# Substitutions in a nanobody against a bacterial microcompartment protein

The target was a bacterial microcompartment protein, of the kind whose hexamers tile the shells of these compartments.

Target sequence: MGDALGLIETQGLVACIEAADAMCKAANVELIGYENVGSGLVTAMVKGDVGAVKAAVESGLEAAQRVGTVVTSLVIARPHNDIQKIVAQYKVTE

Starting nanobody: QVQLVESGGGLVQAGGSLRLSCAASGSTSGILEMGWYRQAPGKQRELVAAIVPGVGTAYADSVKGRFTLSRDNAKNTVYLQMNSLKPEDTAVYYCNVLQARKYWGQGTQVTVSS

Backbone model:
Amino acid sequence: MGDALGLIETQGLVACIEAADAMCKAANVELIGYENVGSGLVTAMVKGDVGAVKAAVESGLEAAQRVGTVVTSLVIARPHNDIQKIVAQYKVTE
Amino acid sequence: QVQLVESGGGLVQAGGSLRLSCAASGSTSGILEMGWYRQAPGKQRELVAAIVPGVGTAYADSVKGRFTLSRDNAKNTVYLQMNSLKPEDTAVYYCNVLQARKYWGQGTQVTVSS
Repeated sequence: MGDALGLIETQGLVACIEAADAMCKAANVELIGYENVGSGLVTAMVKGDVGAVKAAVESGLEAAQRVGTVVTSLVIARPHNDIQKIVAQYKVTE
Repeated sequence: QVQLVESGGGLVQAGGSLRLSCAASGSTSGILEMGWYRQAPGKQRELVAAIVPGVGTAYADSVKGRFTLSRDNAKNTVYLQMNSLKPEDTAVYYCNVLQARKYWGQGTQVTVSS
């Protein structure tokens, strides 16, 4: 599994679940988890090869926009070591 | 590998109630989401309700106030209590568990007659 990180942040959990579902269907990525960031905002995070993550985020954005509001989408092709530590904090188990 | 056992579907008159259950077994550590989707004939599968541990529970707008999703943490089982059922709720209901990938049950038919 590659190092790239993809994030979609939505208003509310419904759109975030739709985003995560579409991301995982669109490409060979692993959903790391969901994070409630406050004020009704929820983020879904995936990892994988950069090409897969880009395809996943594109599909997830489209799916989430059909059912709700996307606040942020982001692809980090080579996350710094500090980002890797943050990502590890959101995993429950692997 | 996760195995899903669904039960509780059937035929019910409008206004009635059903309770669906889904038990997950096998390699159940690290479950990120458990819930229910449904698919009516000629339509796409849609989210009904899902629990994301540590984050919350989501309901489709069409079922809010009528359906309640609950989880028995000790048994990795989710229940969907469906009240005030309408003919529009007629569909195959699929249990879904998300781990490294999505796992699906076989589906259980819910038919609501007028």

The site comprised a helical face from Leu13 to Cys24, a loop from Ala27 to Val29, and strand residues Glu30 to Asn36 and Val42. Numbering is sequential along each chain and follows no antibody scheme.

All structures and outcomes here were computed, so prediction rather than experiment settled every comparison. A script made each round's substitutions on the best design so far, beginning with a nanobody that had no reliably predicted placement on the target.

## Round 1: T57K

T57K, in CDR2, made no appreciable difference in silico. Neither threonine nor lysine gave a trustworthy complex, leaving no contacts to compare, and the starting design was retained.

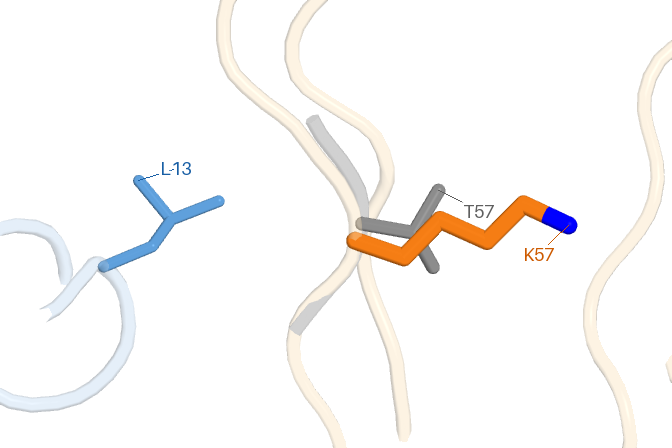
T57K is shown with target Leu13, with the old side chain in gray, the new one in orange and the target in blue. Here and below, any dashes link polar atoms that lie close in one sampled model; the text follows the consensus of the predictions, so the two can differ.

## Round 2: V52W

With V52W, also in CDR2, the nanobody underperformed the starting design in silico. Tryptophan is far bulkier than valine, but without a credible placement for either, the cause remained unclear. Valine stayed.

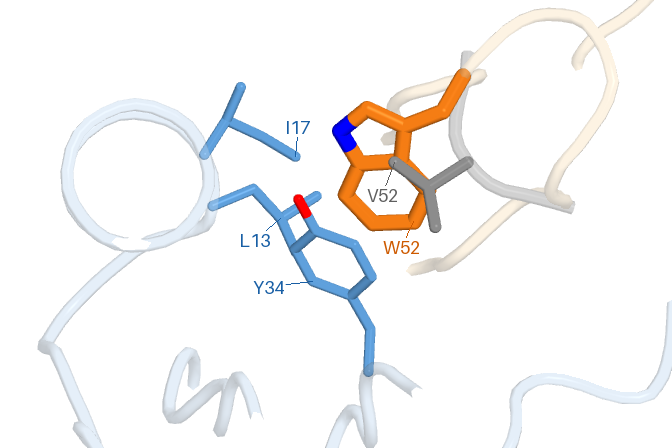
V52W is shown with target Leu13, Ile17 and Tyr34.

## Round 3: E33Q, Q99K and A100R

Combining E33Q in CDR1 with Q99K and A100R in CDR3 outperformed the start in silico, and all three were carried forward. A well-defined complex appeared. Binder Gln33 packed against target Ile17 and hydrogen-bonded to Tyr34. Binder Lys99 lay against target Glu94, while Arg100 grazed the target's Glu30, Val92, Thr93 and Glu94.

Removing one negative charge and adding two positive ones plausibly suited this acidic surface, though no single substitution could be credited.

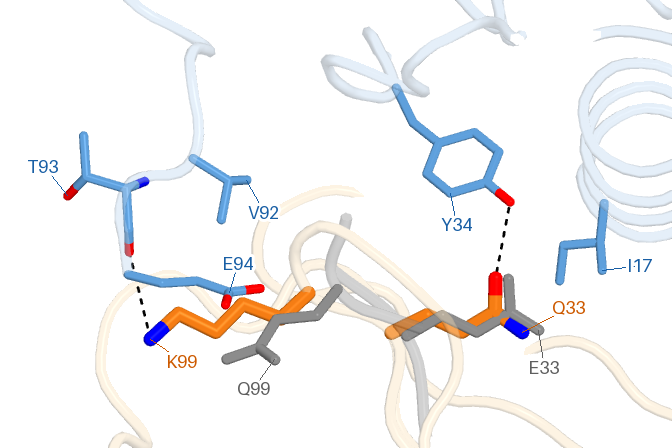
E33Q and Q99K are shown with target Ile17, Tyr34, Val92, Thr93 and Glu94.

## Round 4: G54T

The CDR2 substitution G54T outperformed the best design so far in silico and was kept. Glycine had only brushed target Asn36, whereas threonine hydrogen-bonded to the backbone of target Tyr34. A short hydroxyl-bearing side chain suits an exposed strand backbone, and it may also have steadied the loop.

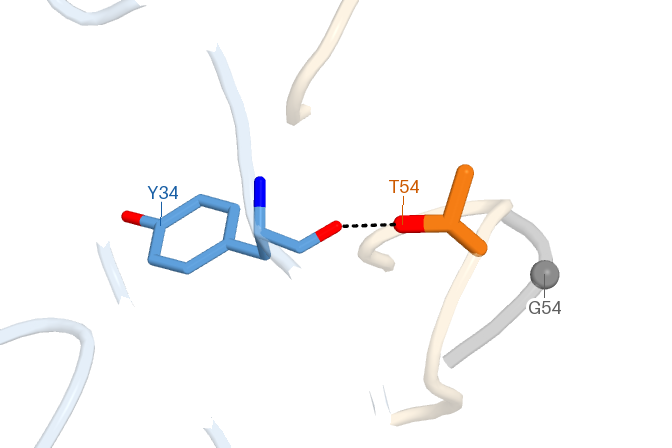
G54T is shown with target Tyr34.

## Round 5: L98A and R101K

Together, L98A and R101K in CDR3 outperformed their parent in silico, and both were adopted. Alanine gave up most of leucine's packing on target Leu31. Binder Lys101, unlike the arginine, found steady partners, hydrogen-bonding to target Asn28 and the backbone of Val29.

Binder Arg100 now packed on target Glu30 and formed a backbone-to-backbone hydrogen bond with Leu31. Binder Lys102 settled against target Asp21, while binder Leu32 lost its packing on Val92. CDR3 seemed to have reseated along the strand, through either substitution or both.

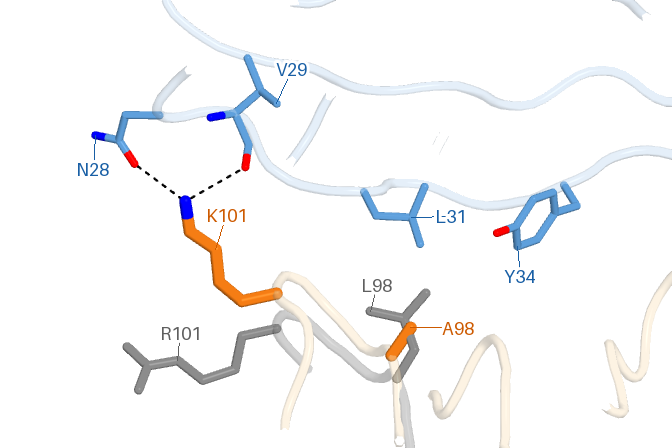
L98A and R101K are shown with target Asn28, Val29, Leu31 and Tyr34.

## Round 6: A50S

A50S, in CDR2, underperformed by a wide margin in silico and was discarded. Alanine had made only glancing contact with target Ile17, yet with serine the complex could no longer be placed reliably. A hydroxyl may be unwelcome beside that nonpolar residue, but so light a contact hardly explains the size of the loss.

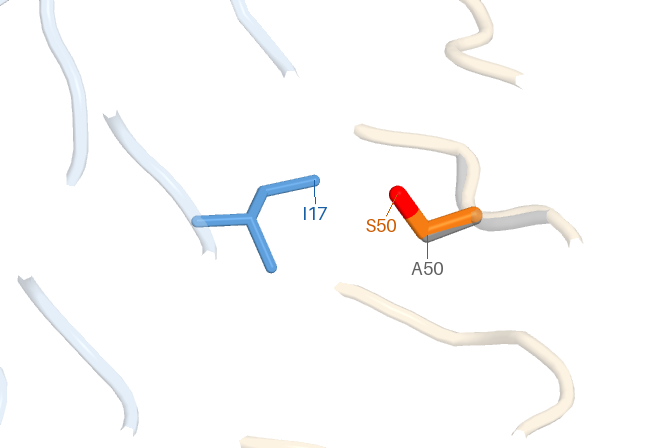
A50S is overlaid on the earlier design's pose, with target Ile17.

## Round 7: L32I, A50P and V55I

The variant carrying L32I in CDR1 with A50P and V55I in CDR2 underperformed badly in silico and was dropped. No dependable complex remained. Previously, binder Leu32 had rested on target Leu31, Ile32 and Gly33, Ala50 had brushed Ile17, and Val55 had packed among Leu13, Tyr34, Asn36 and Val42. Any of these contacts could have been disturbed.

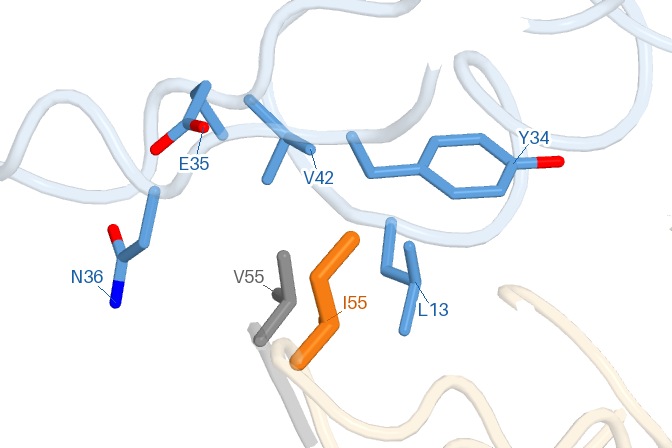
V55I is overlaid on the earlier design's pose, with target Leu13, Tyr34, Glu35, Asn36 and Val42.

## Round 8: L32I and A50P

L32I and A50P, with Val55 left alone, also underperformed severely in silico and were rejected. The placement again became uncertain, so V55I was not needed for the collapse. Proline might have distorted the binder's strand, or isoleucine's earlier branching might have spoiled the fit on target Leu31 to Gly33. The two were never separated.

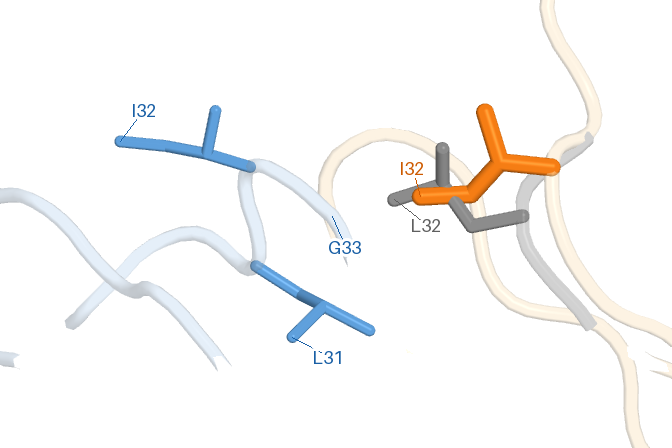
L32I is overlaid on the earlier design's pose, with target Leu31, Ile32 and Gly33.

## Round 9: R100T

In CDR3, R100T underperformed in silico, so arginine stayed. Threonine preserved the packing on target Glu30 and the backbone hydrogen bond to Leu31, but lost arginine's salt bridge to Glu30. That charge pairing therefore appeared to contribute to predicted binding.

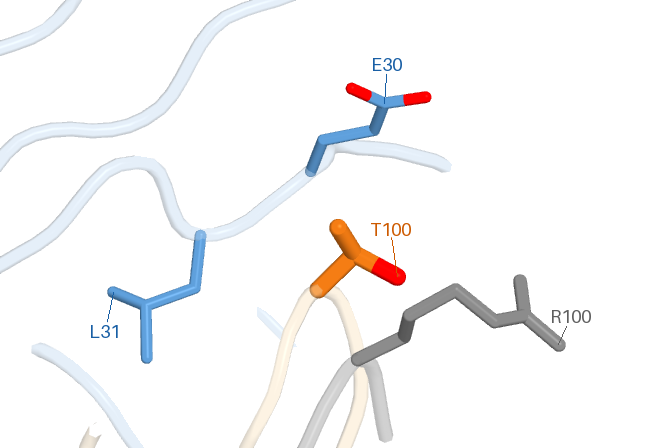
R100T is shown with target Glu30 and Leu31.

## Round 10: V55F and R100K

Pairing V55F in CDR2 with R100K in CDR3 gave a design that greatly underperformed in silico and was set aside. Phenylalanine retained valine's partners and added target Glu35, and binder Gln33 regained packing on Ile17. Lysine kept the Glu30 packing and Leu31 backbone bond but not the salt bridge, despite its positive charge. The missing bridge, crowding by the ring, or both may have outweighed the added contacts.

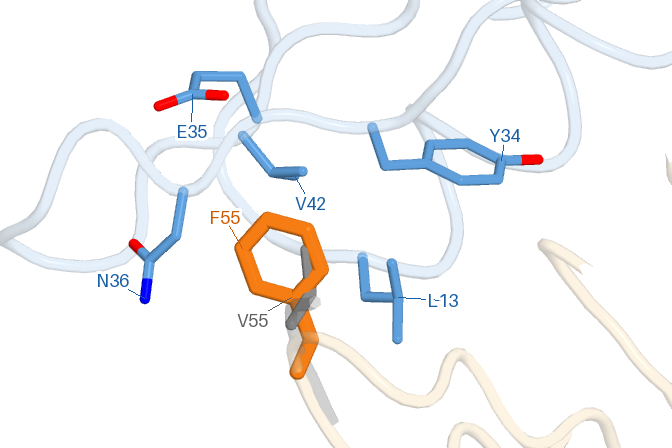
V55F is shown with target Leu13, Tyr34, Glu35, Asn36 and Val42.

## Round 11: K102F

K102F, in CDR3, outperformed the best design so far in silico and replaced it. Lysine had packed on target Asp21 and formed a salt bridge with it. Phenylalanine spread across Ala20, Asp21 and Cys24 on the helix. Binder Gln33 picked up packing on target Ile17, while binder Tyr37 lost its packing and hydrogen bond to Asp21.

Covering the small, nonpolar alanine and cysteine with a ring was apparently worth more than those polar interactions.

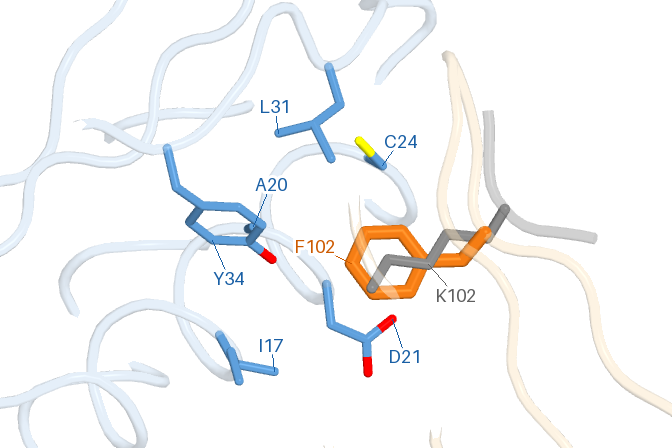
K102F is shown with target Ile17, Ala20, Asp21, Cys24, Leu31 and Tyr34.

## Round 12: R100K and F102V

A design with R100K and F102V in CDR3 underperformed heavily in silico, and neither was kept. Lysine reached target Val92 and Glu94, trading the Glu30 salt bridge for one with Glu94. Valine touched only Cys24, giving up the ring's contacts with Ala20 and Asp21. Either the redirected charge or the reduced helix coverage could have been responsible.

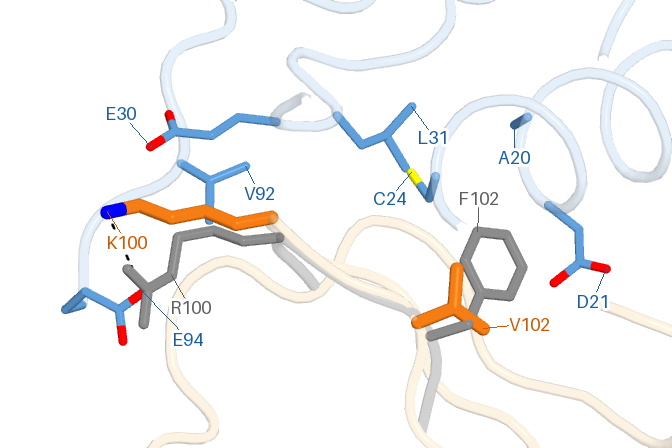
R100K and F102V are shown with target Ala20, Asp21, Cys24, Glu30, Leu31, Val92 and Glu94.

## Round 13: V52T, V55A and A58F

The CDR2 combination V52T, V55A and A58F underperformed sharply in silico and was abandoned. The complex lost its defined placement. All three original residues had packed on target Leu13, with Val52 also meeting Ile17 and Tyr34, and Val55 meeting Tyr34, Asn36 and Val42. Adding polarity, removing bulk and inserting a ring at once probably disrupted this largely hydrophobic cluster.

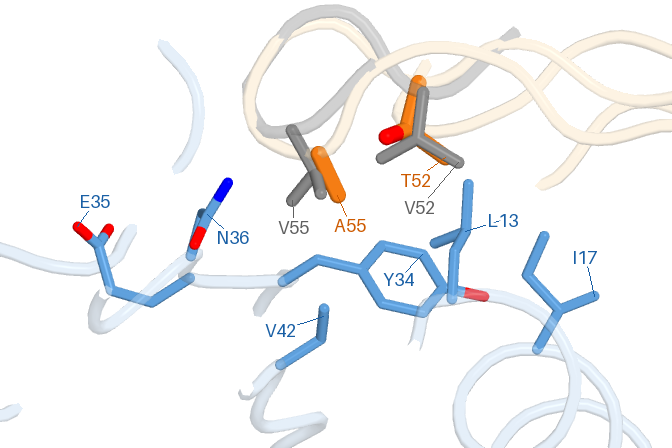
V55A and V52T are shown with target Leu13, Ile17, Tyr34, Glu35, Asn36 and Val42.

## Round 14: V55N, Y59A and K99V

With V55N and Y59A in CDR2 and K99V in CDR3, the nanobody underperformed drastically in silico, and the set was rejected. Asparagine still packed on target Leu13 and Asn36 but lost Tyr34 and Val42. Binder position 59 skimmed target Val14 either way, and position 99 swapped a faint contact with Leu31 for one with Val92. The lost nonpolar packing at 55 was the most visible suspect, although it was not isolated.

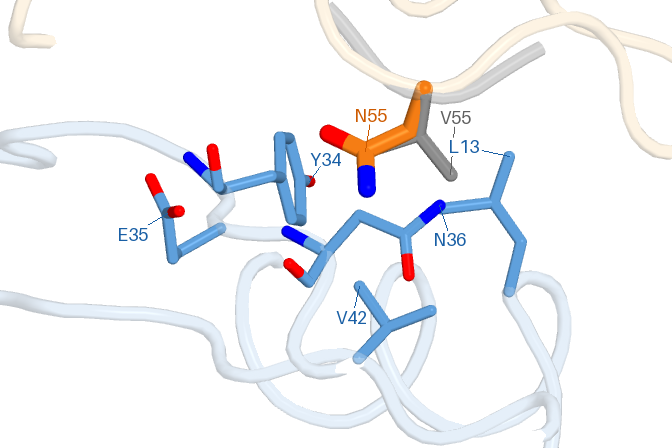
V55N is shown with target Leu13, Tyr34, Glu35, Asn36 and Val42.

## Round 15: T54L

T54L, in CDR2, underperformed steeply in silico, and threonine remained. Leucine's side chain could not supply the hydrogen bond to the backbone of target Tyr34, and no reliable complex emerged. Glycine had supported a complex without that bond, so leucine's bulk was probably also a problem.

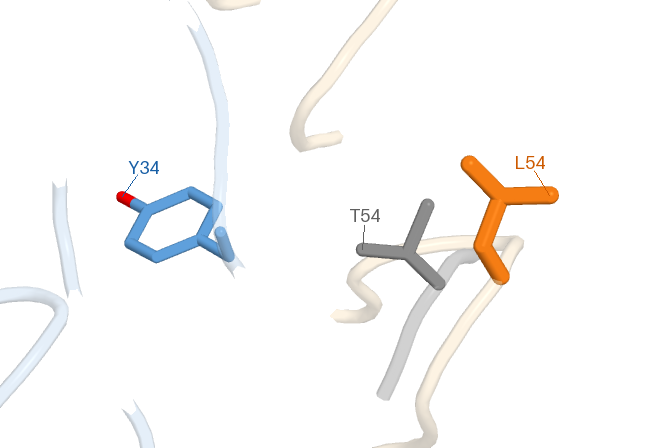
T54L is overlaid on the earlier design's pose, with target Tyr34.

## Round 16: A98V

A98V, in CDR3, left performance essentially unchanged in silico, so alanine stayed. Both side chains merely grazed target Leu31, suggesting room for either small nonpolar residue.

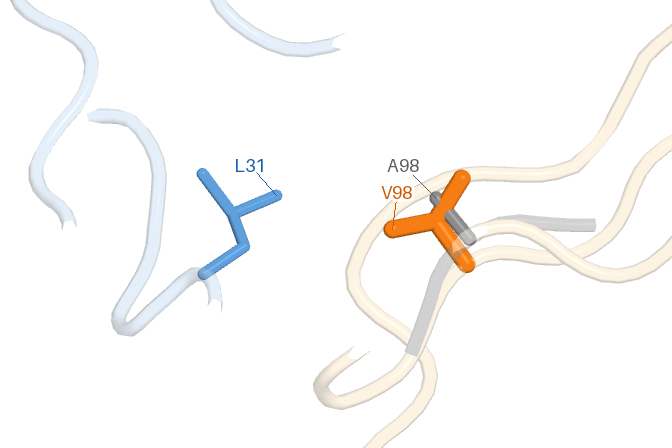
A98V is shown with target Leu31.

## Round 17: G56S

The CDR2 variant G56S came out about level in silico and was not adopted. Serine, like glycine, made only marginal contact with target Leu13, consistent with a peripheral position.

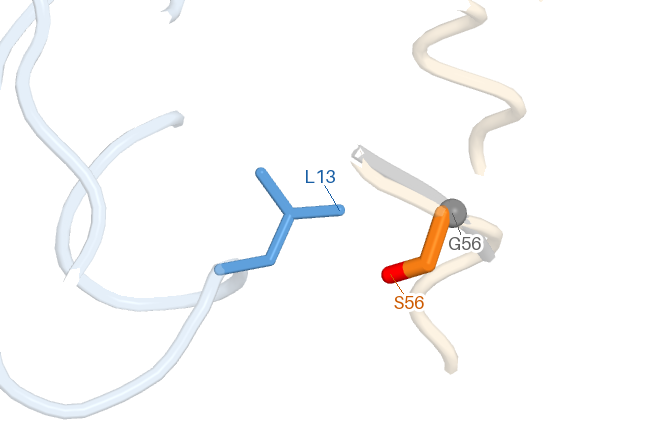
G56S is shown with target Leu13.

## The final design

The best design overall came from round 11 and carried E33Q, G54T, L98A, Q99K, A100R, R101K and K102F. It far outperformed the start in silico, with a confidently predicted interface.

Final sequence: QVQLVESGGGLVQAGGSLRLSCAASGSTSGILQMGWYRQAPGKQRELVAAIVPTVGTAYADSVKGRFTLSRDNAKNTVYLQMNSLKPEDTAVYYCNVAKRKFYWGQGTQVTVSS

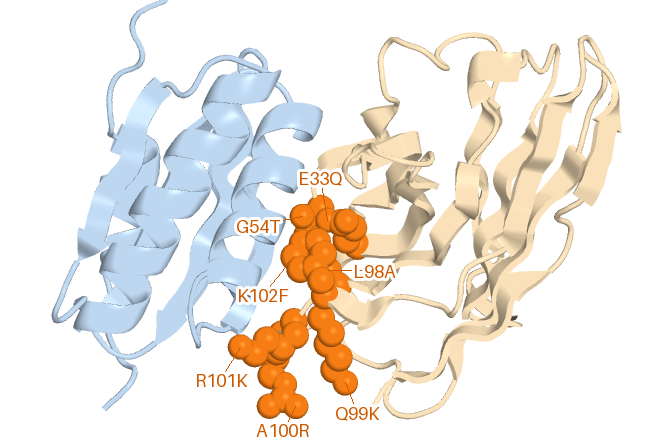
The final complex shows the target in pale blue and the binder in pale orange, with side chains that differ from the start as orange spheres.

## What this target wants from a binder

The predictions favored compact nonpolar side chains around target Leu13, Val14, Ile17 and Tyr34, supplied by binder Val52, Val55, Ala58 and framework Leu47. Beside them, binder Gln33 hydrogen-bonded to Tyr34, and a small hydroxyl-bearing residue, Thr54, reached its backbone. Binder Leu32 rested on target Leu31 and Gly33.

In CDR3, they favored arginine at 100, pairing with target Glu30 while its backbone bonded to Leu31, and an aromatic ring at 102 over Ala20, Asp21 and Cys24. Lysine at 101 supplied hydrogen bonds to target Asn28 and Val29. Binder positions 56 and 98 tolerated the small changes tried.

Taken singly, serine at 50, leucine at 54 and threonine at 100 were disfavored, as was tryptophan at 52 in the starting design. Replacing Leu32, Val55, Ala58 or the ring at 102, or using lysine at 100, also looked risky, although that evidence came only from combined substitutions.